# Shaping a nanobody interface on a DUF732 protein

The target was a DUF732 domain-containing protein from the bacterial family Geodermatophilaceae. Its binding site spanned helices and neighbouring loops, mixing hydrophobic, polar and charged side chains.

Target sequence: MAACGGEADEEAVQTAPAAEPAEPTEPYDVYLEEMDSAGLTPEVKPDEAVSVAGNTCDNTLPEMREFLTTMQTLYTGTEYDHFLEGRAYFIDAYCPNIRVVYDAATEAVAGVIVPPAGS

Starting nanobody: QVQLVESGGGLVQAGGSLRLSCAASGRTSGEDITAWFRQAPGKEREFVAAVFRNGFIFYADSVKGRFTISRDNAKNTVFLQMNSLKPEDTAVYYCAALVFVEEDGKFTVRVYWGQGTQVTVSS

Backbone model:
């Protein structure tokens, strides 16, 4: 982190935790920055991130298709589109190598017709 | 052709518990996911909880920690244990079976709904 020039007033034991880098280095913080820049509310909470990554980062294409089709059924309207964008940021932060599988699954699901509720 | 029958709804005081059941019949090997939804008067239906074929479980944020979904494959029944109930949980609860179908190269989902069971939580 930054040098301590001028820390003399420190008095203190500084050890200051305030010396964090300008760019986030933890995957969750990278995810949050992307969500904030896109105007989206993070769907994955901090205490869920490791579990969600463990579930998502191992998916094969068929598993990802099933997951996304299910989410398309569970969410309505723009909720699904926001979910898709947000999950892409999460994958980019935690396991970017899976993004190609995610994109392929997203495209495979794009034409799926989900029946309306209540039938 | 899947038919679903919910049961277990009723009236309960806030803080209480109910256990809903969703019994499926006519089910084929293609039925992979069972979910619970709820709809309060004047509101849109909202998702509550789902259990995937592989055992993965997903909850809406509003019920995490209070509701537990589980499945008894031998009886083709999915349960929703609802604890610490609040007046805001008052709704008709529906179970749904999501069945994946491939038709002419397209991957689609058919959703089969139960008739619903009323849950009313009084303060």
């Amino acid at each position: 982190m930054a040098a301590c020039g001028g820390e003399a007033d420190e008095e203190a034991v500084q050890t200051a935790p305030a010396a964090e880098p300008a760019e986030p280095t933890e995957p969750y913080d990278v995810y949050l920055e992307e969500m904030d820049s896109a105007g989206l509310t993070p769907e994955v909470k901090p205490d869920e991130a490791v579990s969600v990554a463990g579930n998502t980062c191992d998916n094969t294409l068929p598993e990802m298709r099933e997951f996304l089709t299910t989410m398309q059924t569970l969410y309505t309207g723009t909720e699904y589109d926001h979910f898709l964008e947000g999950r892409a940021y999460f994958i980019d932060a935690y396991c970017p190598n899976i993004r190609v599988v995610y994109d392929a699954a997203t495209e495979a699901v794009a034409g799926v017709i989900v029946p309306p509720a209540g039938s | 052709q899947v038919q679903l029958v919910e049961s277990g709804g009723g009236l309960v005081q806030a803080g209480g518990s109910l256990r809903l059941s969703c019994a499926a019949s006519g089910r084929t090997s293609g039925e992979d996911i069972t979910a619970w939804f709820r709809q309060a008067p004047g509101k849109e239906r909202e998702f509550v909880a789902a259990v995937f074929r592989n055992g993965f479980i997903f909850y809406a944020d509003s019920v995490k920690g209070r509701f537990t979904i589980s499945r008894d494959n031998a009886k083709n029944t999915v349960f929703l244990q609802m604890n610490s109930l609040k007046p805001e949980d008052t709704a008709v609860y529906y179970c749904a079976a999501l069945v994946f179908v491939e038709e002419d190269g397209k991957f689609t989902v058919r959703v089969y709904w139960g008739q619903g069971t009323q849950v009313t939580v009084s303060s």

All structures and binding effects here were computed, and none was measured. Numbering runs sequentially along each chain and follows no antibody scheme. Each design changed the best nanobody so far, called the template.

The starting nanobody's third binding loop, CDR3, lay along the target helix bearing Glu66, Thr69, Thr70 and Thr73. CDR1 touched the target's Thr70, while CDR2 reached its Asn55, Phe67, Thr70 and Met71.

## CDR2 and CDR3 along the threonine-rich helix

The first design had leucine in place of Phe52, tryptophan in place of Phe100 and lysine in place of Arg110. It was predicted to bind worse. Phe52 had rested on the target's Phe67 and Thr70, Phe100 on its Glu66 and Thr69, and Arg110 had grazed its Pro115. Resizing the phenylalanines may have spoiled the fit, but the new complex could not be modelled reliably.

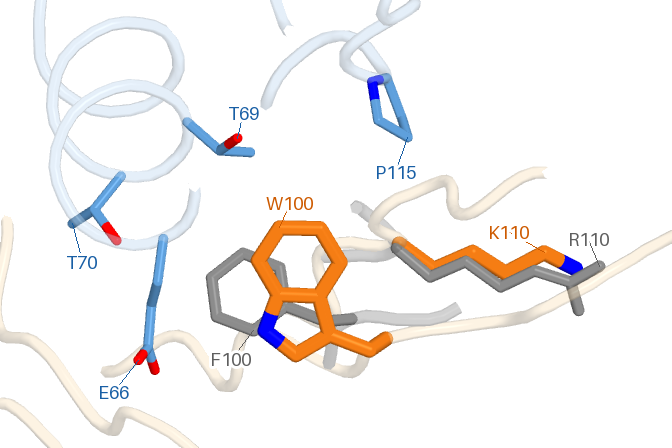
Tryptophan in place of Phe100 and lysine in place of Arg110 are overlaid on the template's pose, with old side chains gray, new ones orange, and target Glu66, Thr69, Thr70 and Pro115 blue. These views use one predicted model apiece and draw its polar contacts as dashes; the discussion ignores those that don't recur across predictions.

Serine in place of Phe56, with tyrosine in place of Val109, gave a predicted loss. The original residues had met the target's Asn55 and Thr69, respectively, and the new contacts were uncertain. Serine offers little packing surface, and tyrosine may have crowded the helix.

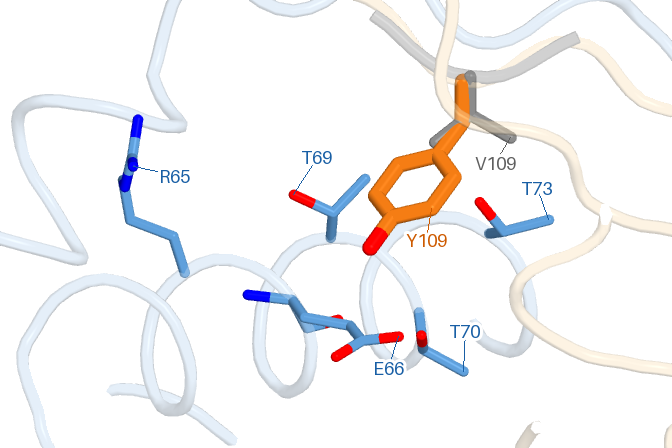
Tyrosine in place of Val109 is overlaid on the template's pose near target Thr69, Thr70 and Thr73.

With leucine in place of both Val109 and Val111, the nanobody was predicted to bind more weakly. Val109 had leaned on the target's Thr69, while Val111 had only brushed its Thr73 and Pro115. No dependable arrangement emerged. Leucine is also hydrophobic, but longer and branched farther from the backbone, so shape may have mattered.

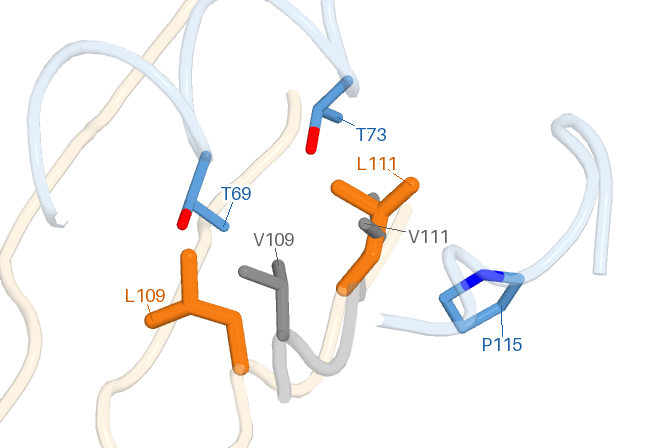
Leucines in place of Val109 and Val111 are overlaid on the template's pose beside target Thr69, Thr73 and Pro115.

Next came glutamine in place of Leu98, tyrosine in place of Phe107 and phenylalanine in place of Val111, for a predicted loss. Leu98 had covered the target's Thr70 and Thr73, Phe107 had met its Thr69, and Val111 had sat at the margin. Added polarity or bulk could have been responsible, though the new geometry remained unresolved.

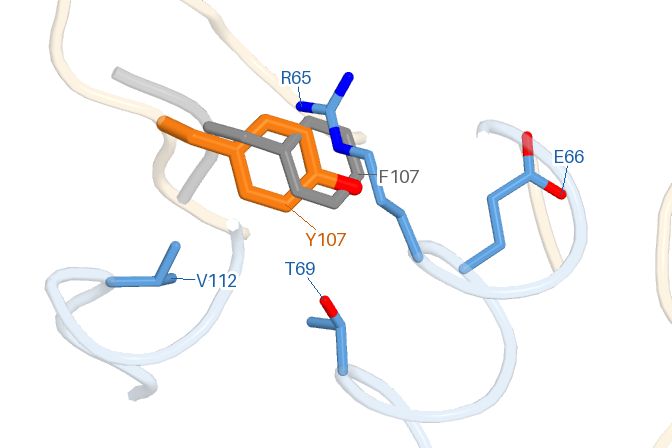
Tyrosine in place of Phe107 appears with target Arg65, Glu66, Thr69 and Val112.

A design with leucine in place of Phe107 and isoleucine in place of Val109 was predicted to bind better and became the template. Both old residues had contacted the target's Thr69. Now Leu107 lay against its Arg65 and Glu66, and Ile109 spanned its Thr69, Thr70 and Thr73. Isoleucine extends valine while keeping the branch beside the backbone, which plausibly suited the threonine methyl groups, although neither change was tested alone.

Elsewhere, the nanobody's Phe58 reached target Phe83, and its Lys64 hydrogen-bonded to the backbone of target Glu43. Its Leu98 and Trp113 lost contact with target Thr70 and Gly118, respectively.

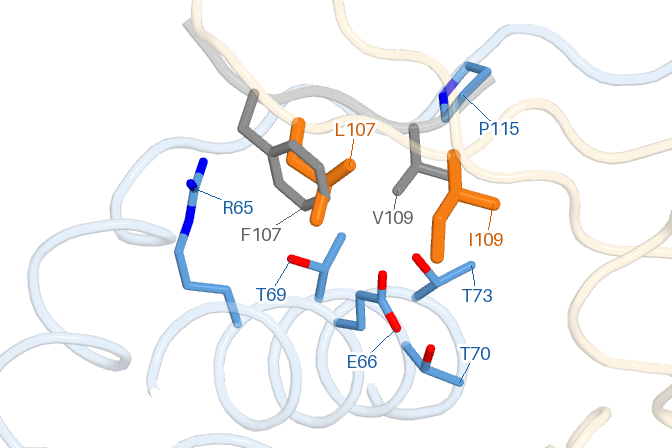
Leucine in place of Phe107 and isoleucine in place of Val109 appear with target Arg65, Glu66, Thr69, Thr70 and Thr73.

## The contacts around target Thr70 and Asn55

Putting leucine in place of both Ile33 and Phe56 brought a large predicted loss. Ile33 had pressed against the target's Thr70, and Phe56 against its Asn55 and Phe67. The design could not be placed with confidence, but hydrophobicity alone seemed insufficient at one or both positions.

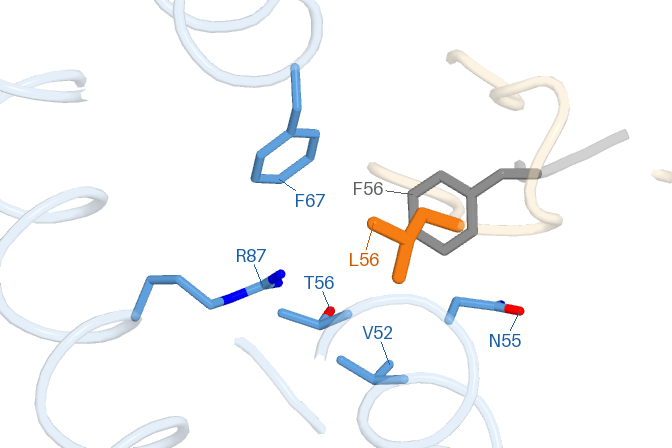
Leucine in place of Phe56 is shown with target Val52, Asn55 and Phe67.

The next design carried glycine in place of Ile33, tyrosine in place of Gly105 and glutamate in place of Arg110. It was predicted to bind far worse. Gly105 had skimmed the target's Arg65, and Arg110 had no lasting partner in this template. Glycine removed the side chain that had met target Thr70, a plausible cost, though no trustworthy structure confirmed it.

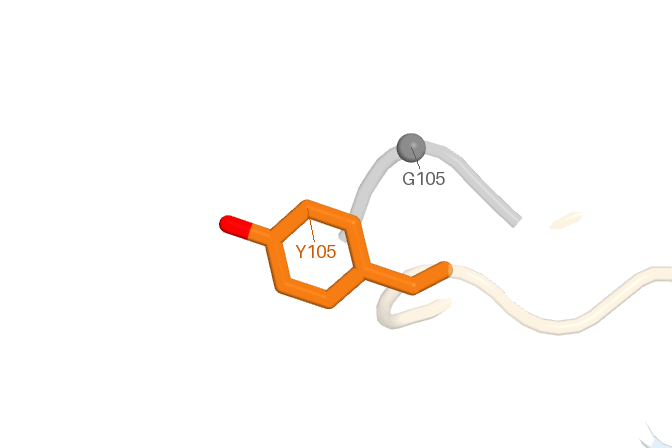
Tyrosine in place of Gly105 is shown with no target residue close enough to draw.

Leucine in place of Ile33, now with tyrosine in place of Arg110, was predicted to make the nanobody bind much more weakly. Its placement was again uncertain. Because Arg110 had lacked a stable contact, suspicion fell on the fit of position 33 against target Thr70.

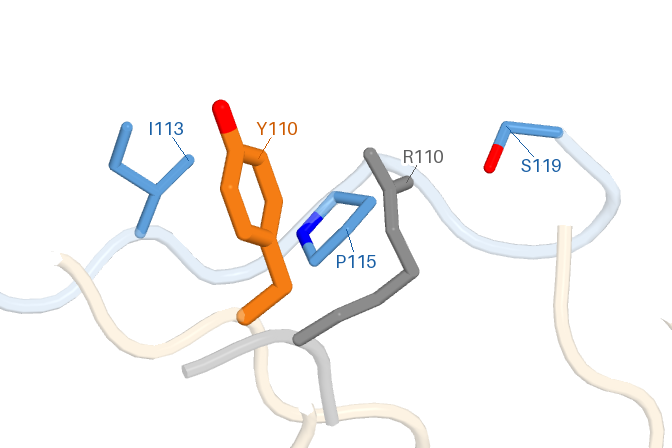
Tyrosine in place of Arg110 appears with target Ile113, Pro115 and Ser119.

Glutamine in place of Phe56 and valine in place of Ile109 produced a predicted loss. This removed the ring beside the target's Asn55 and Phe67 and shortened the side chain across its threonines. Either could have reduced packing, but the resulting contacts were unclear.

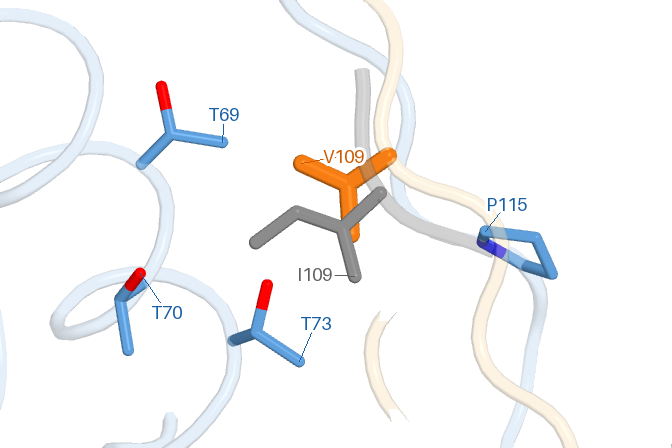
Valine in place of Ile109 is drawn with target Thr69, Thr70 and Thr73.

## CDR2 and the surface near target Met71

With tyrosine in place of Phe58 and aspartate in place of Lys106, the design was predicted to bind more tightly, and both changes were kept. Tyr58 retained the ring's contacts with the target's Met71, Tyr75 and Phe83, added packing against its Glu43, and hydrogen-bonded to its Glu43 and Tyr75. Asp106, like the lysine, only grazed target Arg65, though a negative charge may have suited that neighbour better.

Elsewhere, the nanobody's Arg53 formed a salt bridge with target Glu66, while its Asn54 and Gly105 backbone hydrogen-bonded to target Asn55 and Arg65, respectively.

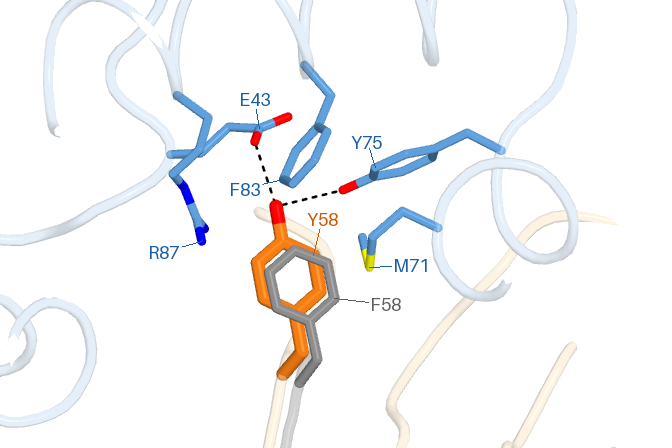
Tyrosine in place of Phe58 appears among target Glu43, Met71, Tyr75 and Phe83.

Valine in place of Tyr58, together with serine in place of Thr108, yielded a predicted gain and a new template. Val58 touched only the target's Met71, and Ser108 gave up a faint contact with its Ile113. The nanobody's Phe47 newly reached target Tyr75. These contacts did not readily explain the gain, but they suggested that the tyrosine's hydrogen bonds had been dispensable.

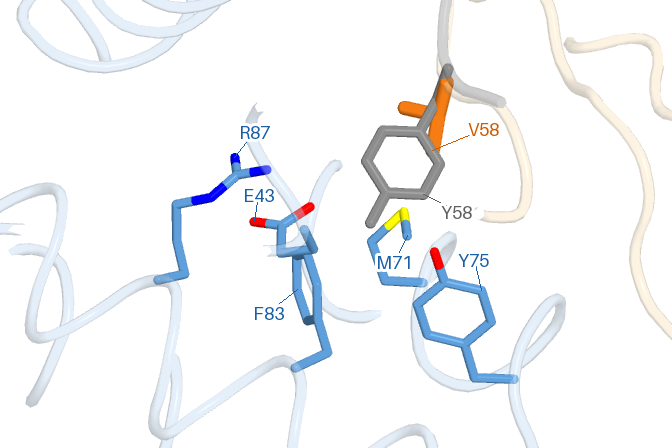
Valine in place of Tyr58 appears among target Glu43, Met71, Tyr75 and Phe83.

Aspartate in place of Ser29 and tyrosine in place of Phe56 left predicted binding about the same, so the template stood. Position 29 had no steady partner either way. Tyr56 lay against the target's Val52 and Asn55 just as phenylalanine had, suggesting that either flat ring would serve.

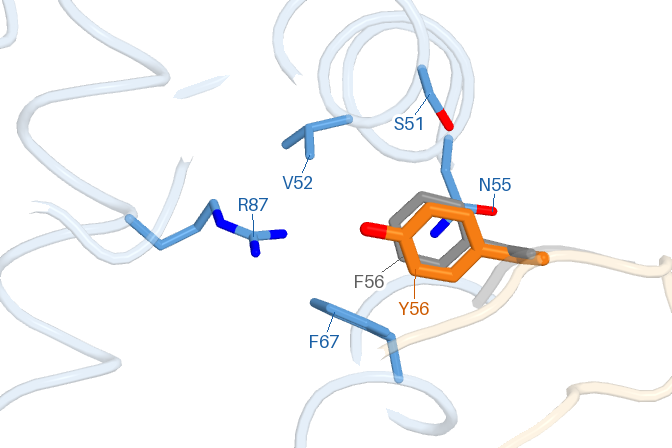
Tyrosine in place of Phe56 is shown with target Val52, Asn55 and Phe67.

## CDR1 and the CDR3 residues near target Glu66

A design combining serine in place of Gly30, isoleucine in place of Glu31 and tyrosine in place of Glu102 was predicted to bind better and became the template. None of the old residues had consistently engaged the target, and positions 30 and 31 still did not. Tyr102, however, rested on target Glu66 and hydrogen-bonded to it. Replacing a negative charge with a hydrogen-bond donor near that acid was the likeliest explanation, although the change was not isolated. The nanobody's Leu107 also gained target Thr69, while its Val58 lost target Met71.

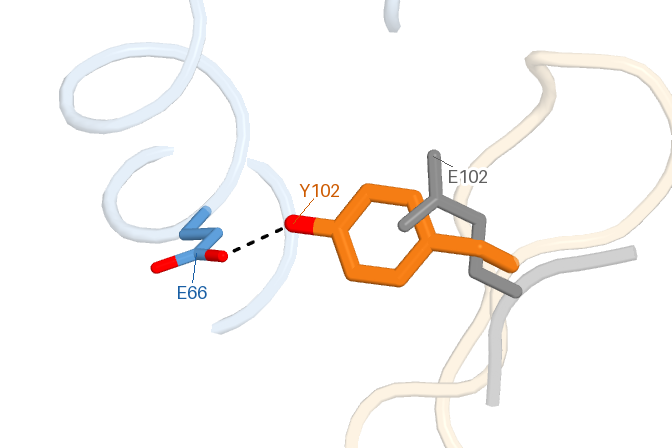
Tyrosine in place of Glu102 is drawn beside target Glu66.

Valine in place of Ile33, with aspartate in place of Arg110, made little predicted difference, and neither was kept. Val33 preserved the contact with target Thr70, and position 110 still lacked a partner. The nanobody's Phe56 picked up target Phe67 as its Ile109 lost target Thr73. Valine shares isoleucine's branching at the beta carbon, which may explain why it was tolerated.

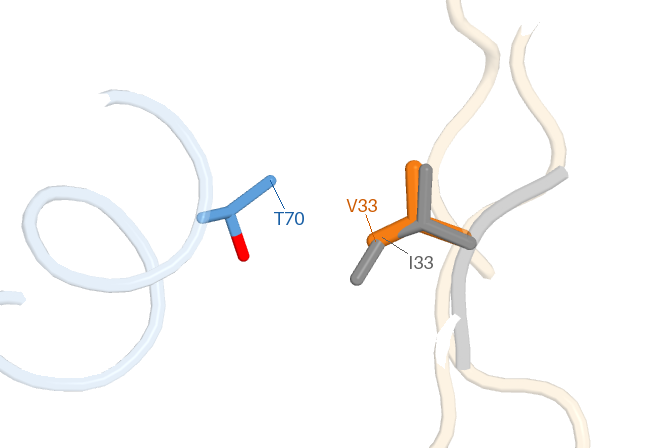
Valine in place of Ile33 is drawn beside target Thr70.

Glutamine in place of Ile33 and tyrosine in place of Phe100 led to a large predicted loss. The original side chains had packed against the target's Thr70 and Glu66, respectively. No reliable complex was obtained, but glutamine, like leucine and glycine before it, lacked the beta branch that position 33 appeared to prefer.

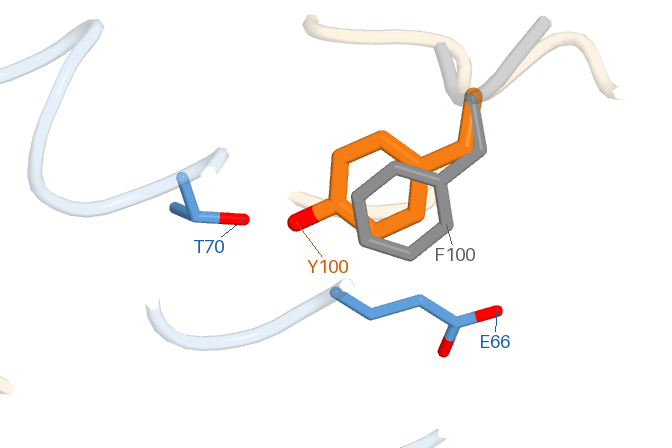
Tyrosine in place of Phe100 is overlaid on the template's pose near target Glu66 and Thr70.

With aspartate in place of Ser29 and alanine in place of Asp32, predicted binding was essentially unchanged, and the template was retained. Neither position held a steady target contact before or after, consistent with that indifference.

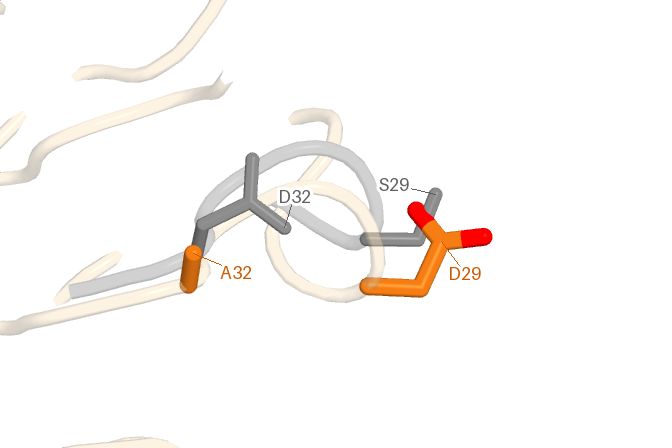
Aspartate in place of Ser29 and alanine in place of Asp32 are shown with no target residue near enough to draw.

## The interface as a whole

The best design was the one that introduced Ser30, Ile31 and Tyr102, having inherited Val58, Asp106, Leu107, Ser108 and Ile109. It was predicted to bind far better than the starting nanobody, with a confidently modelled interface.

Final nanobody: QVQLVESGGGLVQAGGSLRLSCAASGRTSSIDITAWFRQAPGKEREFVAAVFRNGFIVYADSVKGRFTISRDNAKNTVFLQMNSLKPEDTAVYYCAALVFVYEDGDLSIRVYWGQGTQVTVSS

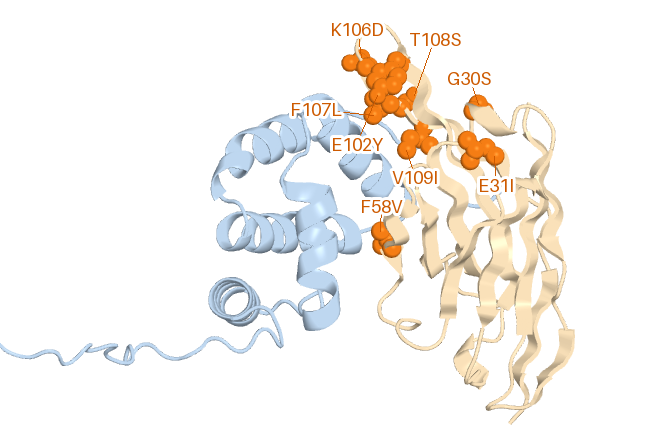
The final complex shows the target in pale blue, the nanobody in pale orange, and side chains differing from the start as orange spheres.

The predictions favored hydrophobic side chains fitted along the target helix from Arg65 to Thr73: the nanobody's Ile33, Phe52, Leu98, Phe100, Leu107 and Ile109. Beside them, its Tyr102 and Gly105 backbone hydrogen-bonded to target Glu66 and Arg65, while its Asn54 and Phe56 engaged target Asn55. Framework contacts contributed too, though they were never tested by substitution. The nanobody's Phe37 and Phe47 covered target Leu74, its Asp61 and Lys64 formed salt bridges with target Lys45 and Glu48, and its Arg45 and Trp113 met target Ala117.

Because changes always came in groups, individual preferences remained inferences. On the nanobody, the predictions favored isoleucine or valine at 33, an aromatic ring at 56, tyrosine at 102, and leucine at 107 paired with isoleucine at 109, while position 58 needed no ring. They argued against losing the beta branch at 33 or the ring at 56, enlarging Phe100, and putting leucine or tyrosine at 109.